# An antibody Fv against a bacterial MoaD/ThiS family protein

The surface this antibody covers belongs to a bacterial MoaD/ThiS family protein. It includes a long loop, a neighbouring strand and parts of nearby helices, and it mixes charged side chains with nonpolar ones.

Target sequence: MEITVKLFATLRKYLPEGSDRFSCHLQLDSDVKVLDVIKKLGIPEDMPKIILINGIHAKIDQKLKNGDLVAIFPPVAGG

Starting Fv: VH: QVQLVQSGAEVKKPGSSVKVSCKASGGTFDYYAMRWVRQAPGQGLEWIGRIDPEYGETNYNQKFKGRATITADKSTSTAYMELSSLRSEDTAVYYCARLGDPRYPSFDYWGQGTLVTVSS VL: QIQLTQSPSSLSASVGDRVTITCSASSSVYFLYWYQQKPGKAPKAWIYYTSRLASGVPSRFSGSGSGTDYTLTISSLQPEDFATYYCQQHYNGIATFGGGTKVEIK

Predicted complex (target, then binder):
């Protein structure tokens, strides 16, 4: 499956090289959760964060589907 | 077309500092992280660190933490890398580089390199 | 911080040979890149995300791998492929390069 991950404010430092301003595009196996994406990027699991999937609040253990847009923010917006 | 133009070669004494500049033109400076990479003569590439020019967030290779300082000035579209407490082992070509979205042509940009020579 | 070990450090090969370069990581990585560098030139991004060729890279190049073990393969070496190849990884906002593999004419 392919997903888009957007990282905002101070979380942008976790974007891999070759990302655009806010996003990277990941190709993943099936049956992948938001937590798996967080681990691949190296974002600390215990860091407070707000997660949206397609604009809707989501839990870290929520399963992803092809074409999902995952947006991750710090609890205090950096801008 | 993005271009990265670096400051000129420098000769430094041990214990001093150097500040290399990297001016970006032809694109949006704050859309992509600027990274710094060095290469000692006959040696491999070393990643020094990066900066997000929009927020000023930096990350450093642990080897250089405490000695390297990366900054950016959005008003002049210029990034800087300062390395302090120079040693002869710091003699290298220093590159700034920007890697955008690799799905598009012309996404990988490197400065021309700046030779920093550290000798007594 | 994740260490990358490339093997071999150098090799000699003839035009038409199949060449394989390896990159081993000290712990599991996901974002793995390859760069080509010719003498006196800045490096060029060559392969990104393990297996995706950068624009303009010939199809004789391929990348594969997962976890800790990654390879770059040239199916039929050409004269313009003699260069040094570096792997690079990105994790937790930090990148590291492998030591490089120099491919020389036999």
């Amino acid at each position: 499956m392919e997903i888009t991950v957007k990282l905002f404010a101070t979380l942008r430092k976790y974007l891999p090289e070759g990302s655009d301003r806010f996003s990277c595009h990941l190709q993943l196996d099936s049956d992948v959760k938001v937590l798996d994406v967080i681990k691949k990027l190296g974002i600390p699991e215990d860091m407070p964060k707000i997660i949206l999937i397609n604009g809707i609040h989501a839990k870290i253990d929520q399963k992803l589907k092809n074409g999902d847009l995952v947006a991750i923010f710090p609890p205090v917006a950096g801008g | 077309q993005v271009q990265l133009v670096q400051s000129g070669a420098e000769v430094k004494k041990p214990g001093s500092s150097v500040k290399v500049s990297c001016k970006a033109s032809g694109g949006t400076f704050d859309y992509y992280a600027m990274r710094w990479v060095r290469q000692a003569p006959g040696q491999g590439l070393e990643w020094i660190g990066r900066i997000d020019p929009e927020y000023g967030e930096t990350n450093y290779n642990q080897k250089f933490k405490g000695r390297a300082t990366i900054t950016a000035d959005k008003s002049t579209s210029t990034a800087y890398m300062e390395l302090s407490s120079l040693r002869s082992e710091d003699t290298a070509v220093y590159y700034c580089a920007r890697l955008g979205d690799p799905r598009y042509p012309s996404f990988d940009y490197w400065g021309q390199g700046t030779l920093v020579t550290v000798s007594s | 911080q994740i260490q990358l070990t490339q093997s071999p450090s150098s090799l000699s090969a003839s035009v038409g040979d199949r060449v394989t370069i390896t990159c081993s990581a000290s712990s599991s990585v996901y974002f793995l890149y390859w760069y080509q560098q010719k003498p006196g030139k800045a490096p060029k991004a060559w392969i990104y995300y393990t297996s995706r060729l950068a624009s303009g890279v010939p199809s004789r190049f391929s990348g594969s791998g997962s976890g800790t073990d990654y390879t770059l393969t040239i199916s039929s070496l050409q004269p313009e492929d003699f260069a040094t190849y570096y792997c690079q990884q990105h994790y937790n906002g930090i990148a590291t390069f492998g030591g490089g593999t120099k491919v020389e004419i036999k």

Binder residues carry the prefix H: for the heavy chain or L: for the light chain, while target residues have no prefix. Numbering is sequential along each chain. Nothing here has been tested at the bench: structures and binding effects alike are computed. Each round applies one or two swaps to the working design, the best variant so far.

## Round 1: H:R50→L

H:R50, in CDR-H2, only grazes the target's K13. What happens if it becomes leucine?

Prediction: The swap is predicted to stabilize the complex, and it enters the working design. Leucine also just brushes K13, but H:E57 now meets that lysine, and H:D30 and H:D52 gain contacts with R12 as H:E54 eases away. Removing a positive charge beside a basic patch probably helps.

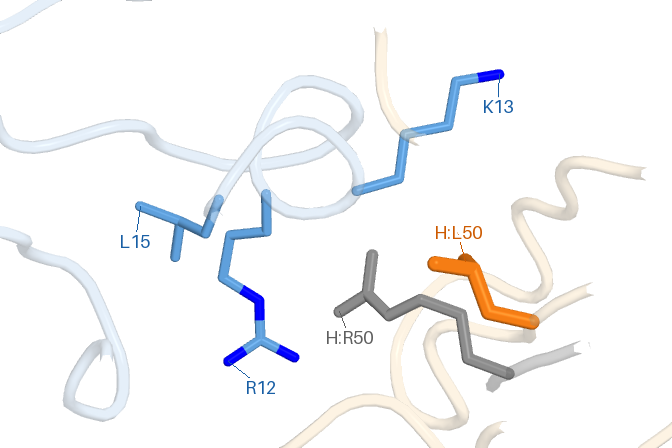
H:R50→L near R12, K13 and L15, with the old side chain gray, the new one orange and target residues blue. Dashes in these pictures mark polar contacts in a single prediction; only those that persist from model to model count as bonds in the text.

## Round 2: L:H90→F

In CDR-L3, L:H90 rests against L15 and P16. How does phenylalanine compare?

Prediction: Predicted affinity rises sharply, and the swap is kept. The new ring retains those neighbours and extends over Y14 and E17. This stretch of the target seems to prefer a larger, nonpolar face to polar histidine.

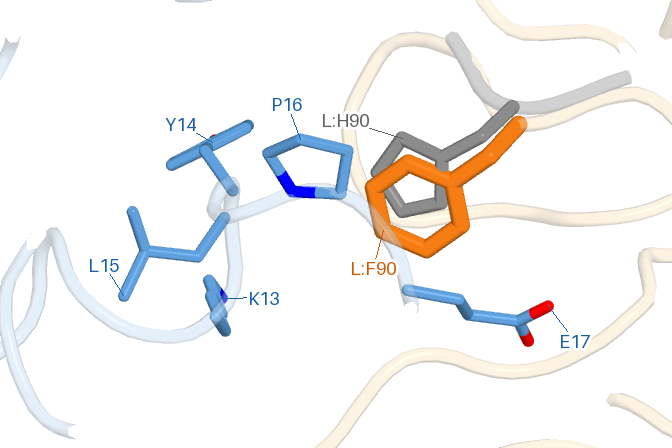
L:H90→F beside target residues K13 through E17.

## Round 3: L:Y30→W

L:Y30, in CDR-L1, lies against L26 and K40 and hydrogen-bonds to the Q27 backbone. What does tryptophan do here?

Prediction: Predicted affinity decreases, so tyrosine stays. Tryptophan keeps only K40, and L:Y35 loses a hydrogen bond to E17. The bigger ring apparently cannot replace tyrosine's hold on the strand.

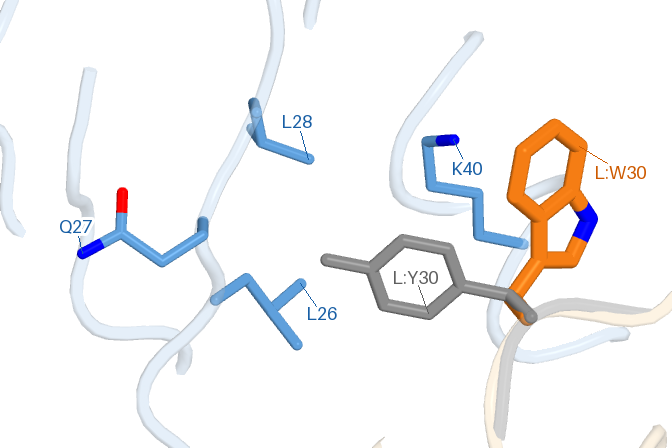
L:Y30→W with L26, Q27, L28 and K40.

## Round 4: L:F90→Y

L:F90 spans Y14, L15, P16 and E17. What follows from giving its ring a hydroxyl?

Prediction: Tyrosine is predicted to destabilize the complex greatly and is dropped. It gains a hydrogen bond to the K13 backbone but loses Y14, while H:D52 and H:N59 loosen against R12 and K13. The new bond may not repay the cost of accommodating a polar group.

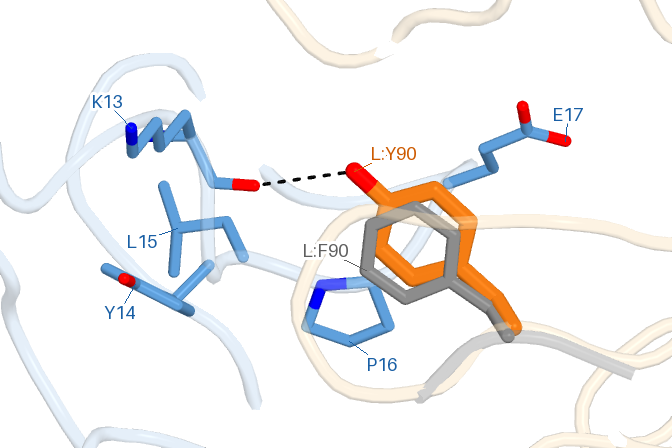
L:F90→Y against the stretch from K13 to E17.

## Round 5: H:Y32→I and H:L99→Y

H:Y32 in CDR-H1 touches D20, and H:L99 in CDR-H3 touches E17 and G18. How do isoleucine and tyrosine fare in their places?

Prediction: Predicted affinity falls, and neither swap is kept. Isoleucine leaves D20 and hardly reaches R12, tyrosine holds only E17, and the salt bridge from H:D30 to R21 disappears. Thinner coverage of the loop is a plausible cause, though neither swap can be singled out.

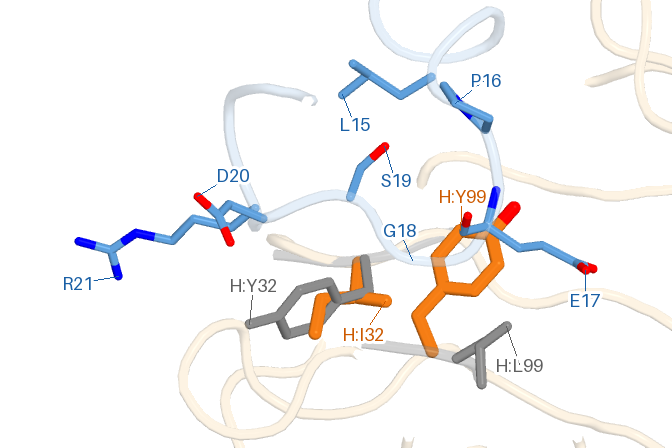
H:Y32→I and H:L99→Y along the loop from L15 to R21.

## Round 6: L:F90→M

Suppose flexible, nonpolar methionine replaces the L:F90 ring that covers Y14 through E17. Which way does the design move?

Prediction: Predicted affinity decreases, and phenylalanine remains. Methionine reaches P16 and E17 but misses Y14 and L15, although H:N59 gains a hydrogen bond to the K13 backbone. A broad, flat shape probably matters alongside hydrophobicity.

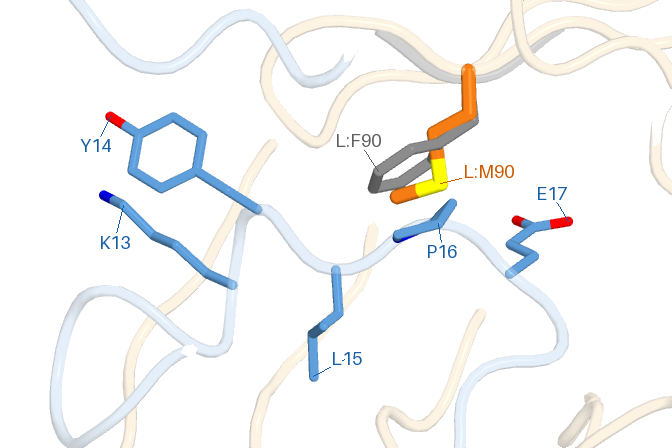
L:F90→M with K13, Y14, L15, P16 and E17.

## Round 7: L:Y30→W and L:G93→P

L:Y30 engages L26, Q27 and K40, while L:G93 in CDR-L3 skims K13, Y14 and L41. What if tryptophan at the first comes with proline at the second?

Prediction: Predicted affinity falls steeply, and the pair is discarded. Tryptophan meets L28 and K40, and proline presses against K13 and Y14. However, H:N59 loses its packing with K13, L:F90 loses Y14, and L:Y35 loses its bond to E17. Since tryptophan alone costs less, proline probably adds harm, perhaps by displacing its neighbours.

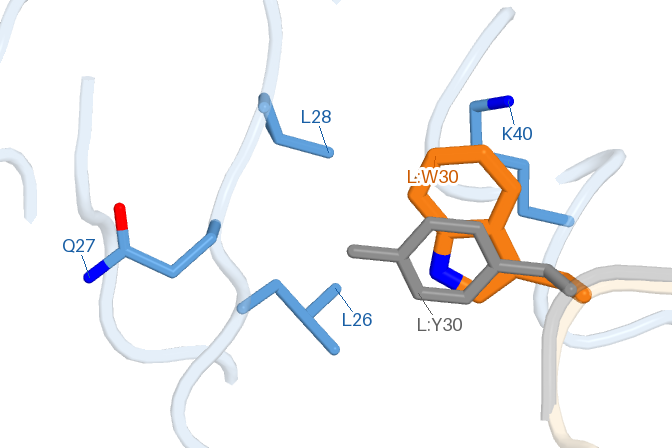
L:Y30→W near L26, Q27, L28 and K40.

## Round 8: L:F31→V

L:F31, in CDR-L1, sits among P16, L26 and L41. What is the effect of the smaller valine?

Prediction: It is predicted to destabilize the complex severely and is not adopted. Valine touches only P16, presumably leaving a hydrophobic hollow underfilled. Elsewhere, H:W47 gains a hydrogen bond to E17, while H:D30 and H:D52 give up contacts with R21 and R12.

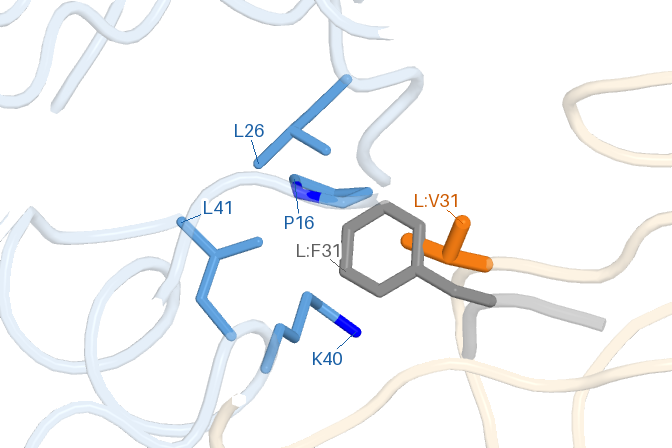
L:F31→V among P16, L26, K40 and L41.

## Round 9: L:Y30→N

L:Y30 bridges L26 and Q27 on the strand to K40 on a helix. How does small, polar asparagine perform there?

Prediction: A large decrease in predicted affinity rules it out. Asparagine contacts K40 and bonds to its backbone but leaves the strand, and packing elsewhere on R12, K13 and Y14 is lost. As with tryptophan, losing L26 and Q27 is a likely cause.

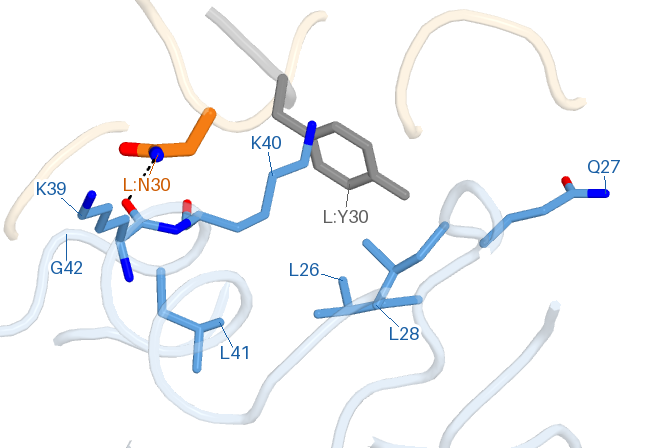
L:Y30→N with L26 to L28 and K39 to G42.

## Round 10: L:F31→Y

Return to L:F31 and its neighbours P16, L26 and L41. What does tyrosine bring?

Prediction: Predicted affinity falls a long way, so phenylalanine is retained. Tyrosine touches the same residues, and L:Y49 and L:Y91 even gain hydrogen bonds to the backbones of G18 and K39. The contacts do not explain the result; burying a hydroxyl in nonpolar surroundings is one possibility.

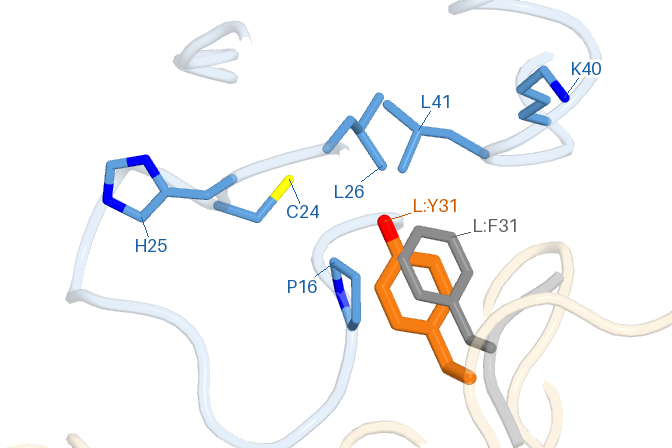
L:F31→Y near P16, C24 to L26, K40 and L41.

## Round 11: H:P102→L

H:P102, in CDR-H3, leans on G18. What changes with leucine?

Prediction: Predicted affinity increases, and leucine joins the working design. It still touches G18 and now forms a backbone-to-backbone hydrogen bond with it, although L:Y35 loses its bond to E17. Proline lacks an amide hydrogen and restricts the chain, so the benefit may come from the backbone.

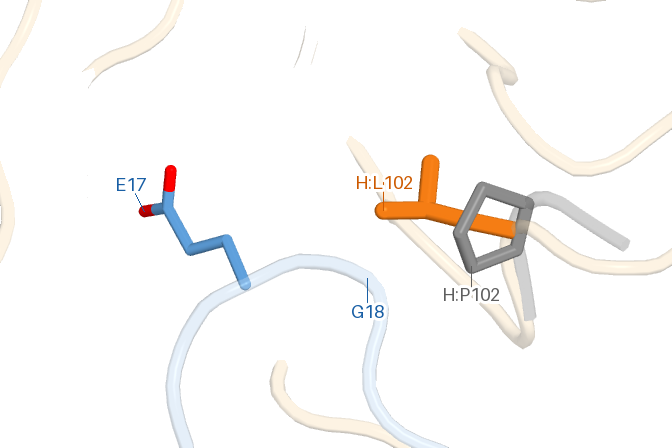
H:P102→L next to E17 and G18.

## Round 12: H:L99→F

H:L99 now lies against E17. How does an aromatic ring without a hydroxyl do in this spot?

Prediction: Predicted affinity is essentially unchanged, and the working design keeps leucine. Phenylalanine meets the same glutamate, while L:Y30 gains contact with L26. The extra bulk seems tolerated but unrewarded.

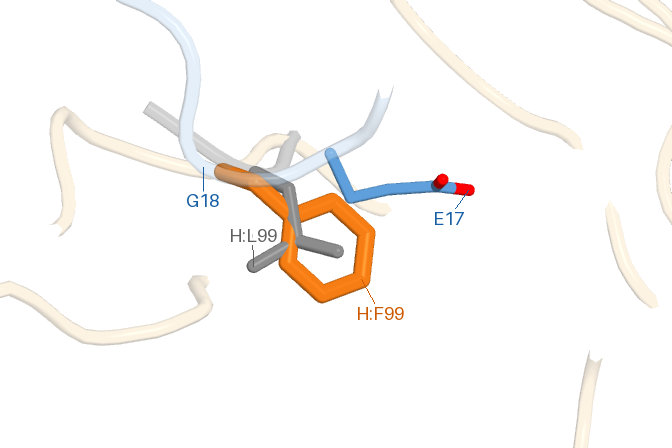
H:L99→F beside E17 and G18.

## Round 13: H:L99→F and L:N92→G

H:L99 contacts E17, while L:N92 in CDR-L3 touches G42 and shares a backbone hydrogen bond with L41. What comes of introducing phenylalanine and glycine together?

Prediction: The pair is predicted to stabilize the complex, and both swaps carry forward. H:F99 stays on E17, and glycine keeps the L41 bond while releasing G42. H:R35 gains a bond to the L15 backbone and L:Y30 meets L26, though L:F90 leaves E17. Because H:L99→F alone is neutral, glycine appears to make the difference in this pairing, perhaps by letting its loop settle.

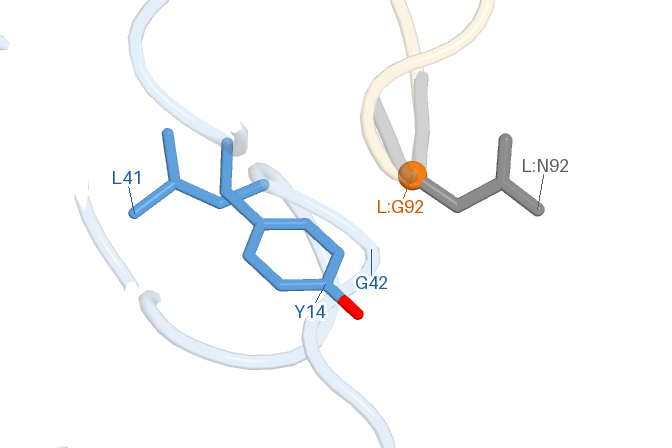
L:N92→G with Y14, L41 and G42.

## Round 14: H:T58→H

H:T58, in CDR-H2, makes glancing contact with K13. What does histidine do?

Prediction: Predicted affinity holds about level, so threonine stays. Histidine likewise scarcely reaches K13, suggesting a peripheral position. H:R103 picks up H25, while H:N59 loses a hydrogen bond to K13.

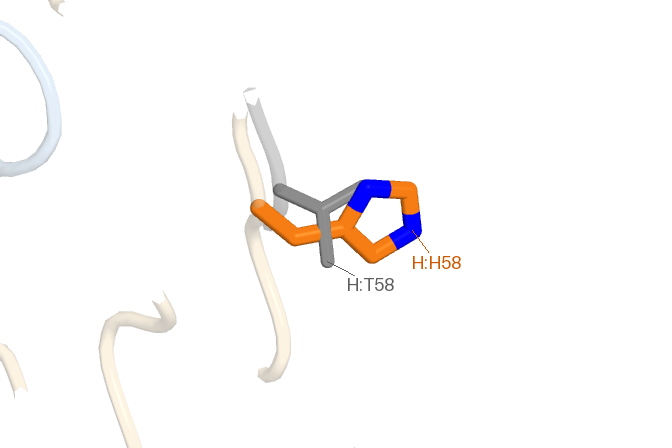
H:T58→H, with no target residue near enough to be drawn.

## Round 15: L:Y91→Q and L:G92→W

L:Y91 covers K40, L41 and G42, and L:G92 bonds to L41 through its backbone. What if they become glutamine and tryptophan?

Prediction: Predicted affinity decreases sharply, and both swaps are set aside. Glutamine merely grazes K39 and K40, and tryptophan touches G42 without the L41 bond. Contacts with Y14, L15 and L26 also go, despite gains at H25 and P16. A loosened grip on the helix end is the likely cause, but the blame cannot be divided.

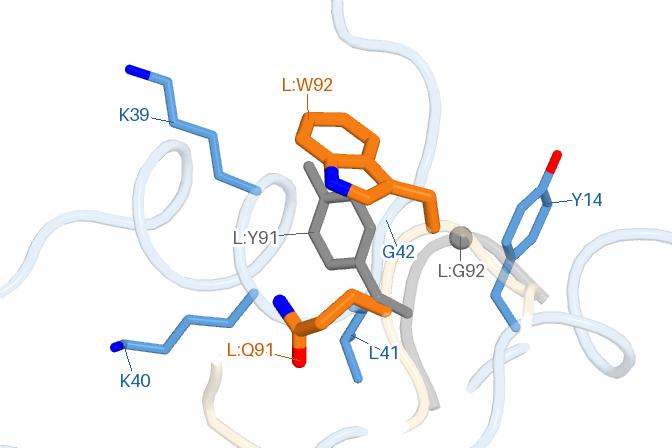
L:Y91→Q and L:G92→W near Y14 and K39 to G42.

## Round 16: H:Y55→W

H:Y55, in CDR-H2, rests on A9. How does the larger tryptophan compare?

Prediction: There is no appreciable change in predicted affinity, and tyrosine is kept. Tryptophan also sits on A9, while H:R103 gains a hydrogen bond to H25. A small alanine probably offers little more surface for a larger ring to cover.

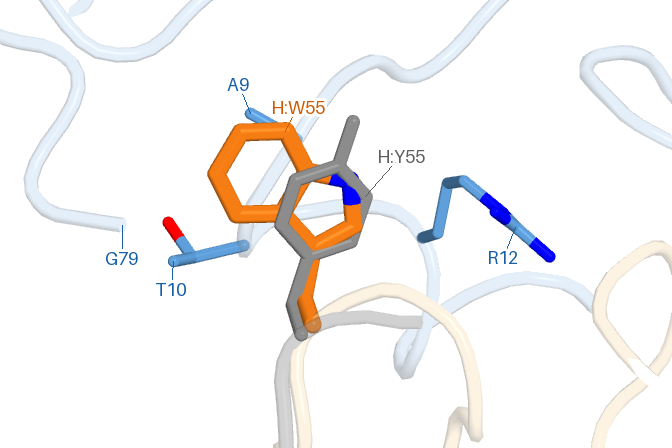
H:Y55→W with A9, T10, R12 and G79.

## What does this target want from a binder?

The best design overall carries H:R50→L, H:L99→F, H:P102→L, L:H90→F and L:N92→G, and its predicted affinity is far above that of the start.

Final Fv: VH: QVQLVQSGAEVKKPGSSVKVSCKASGGTFDYYAMRWVRQAPGQGLEWIGLIDPEYGETNYNQKFKGRATITADKSTSTAYMELSSLRSEDTAVYYCARFGDLRYPSFDYWGQGTLVTVSS VL: QIQLTQSPSSLSASVGDRVTITCSASSSVYFLYWYQQKPGKAPKAWIYYTSRLASGVPSRFSGSGSGTDYTLTISSLQPEDFATYYCQQFYGGIATFGGGTKVEIK

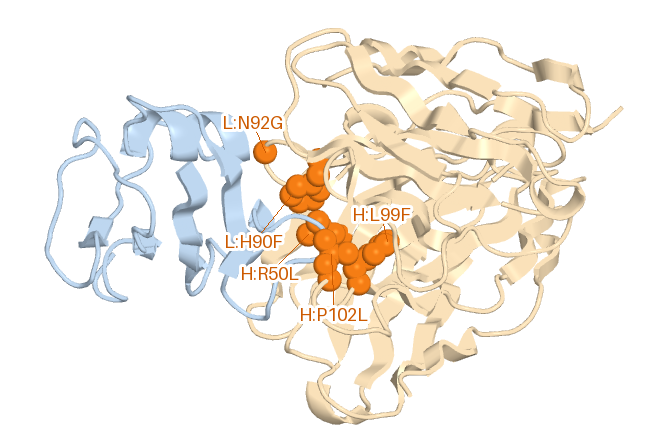
The whole final complex, with the target pale blue, the binder pale orange and side chains that differ from the start as orange spheres.

On the light chain, the predictions favor closely fitted aromatic rings. Phenylalanine suits L:90, over Y14, L15 and P16, and also L:31, among P16, L26 and L41. Tyrosine suits L:30, where it can both pack and bond to the Q27 backbone. At the helix end, L:Y91 and L:G92 are the favored pair.

On the heavy chain, they favor complementary charges. In the modelled complex, H:D52, H:E54 and H:E57 face the basic patch of R12, K13 and R21, while H:R35 pairs with E17. Neutral leucine is preferred to arginine at H:50, and H:102 benefits from a backbone able to bond with G18.

The predictions argue against hydroxyls or non-aromatic replacements at L:31 and L:90, against giving up the strand contacts of L:Y30, and probably against proline at L:93. They also caution that a new hydrogen bond need not make up for a poorer fit.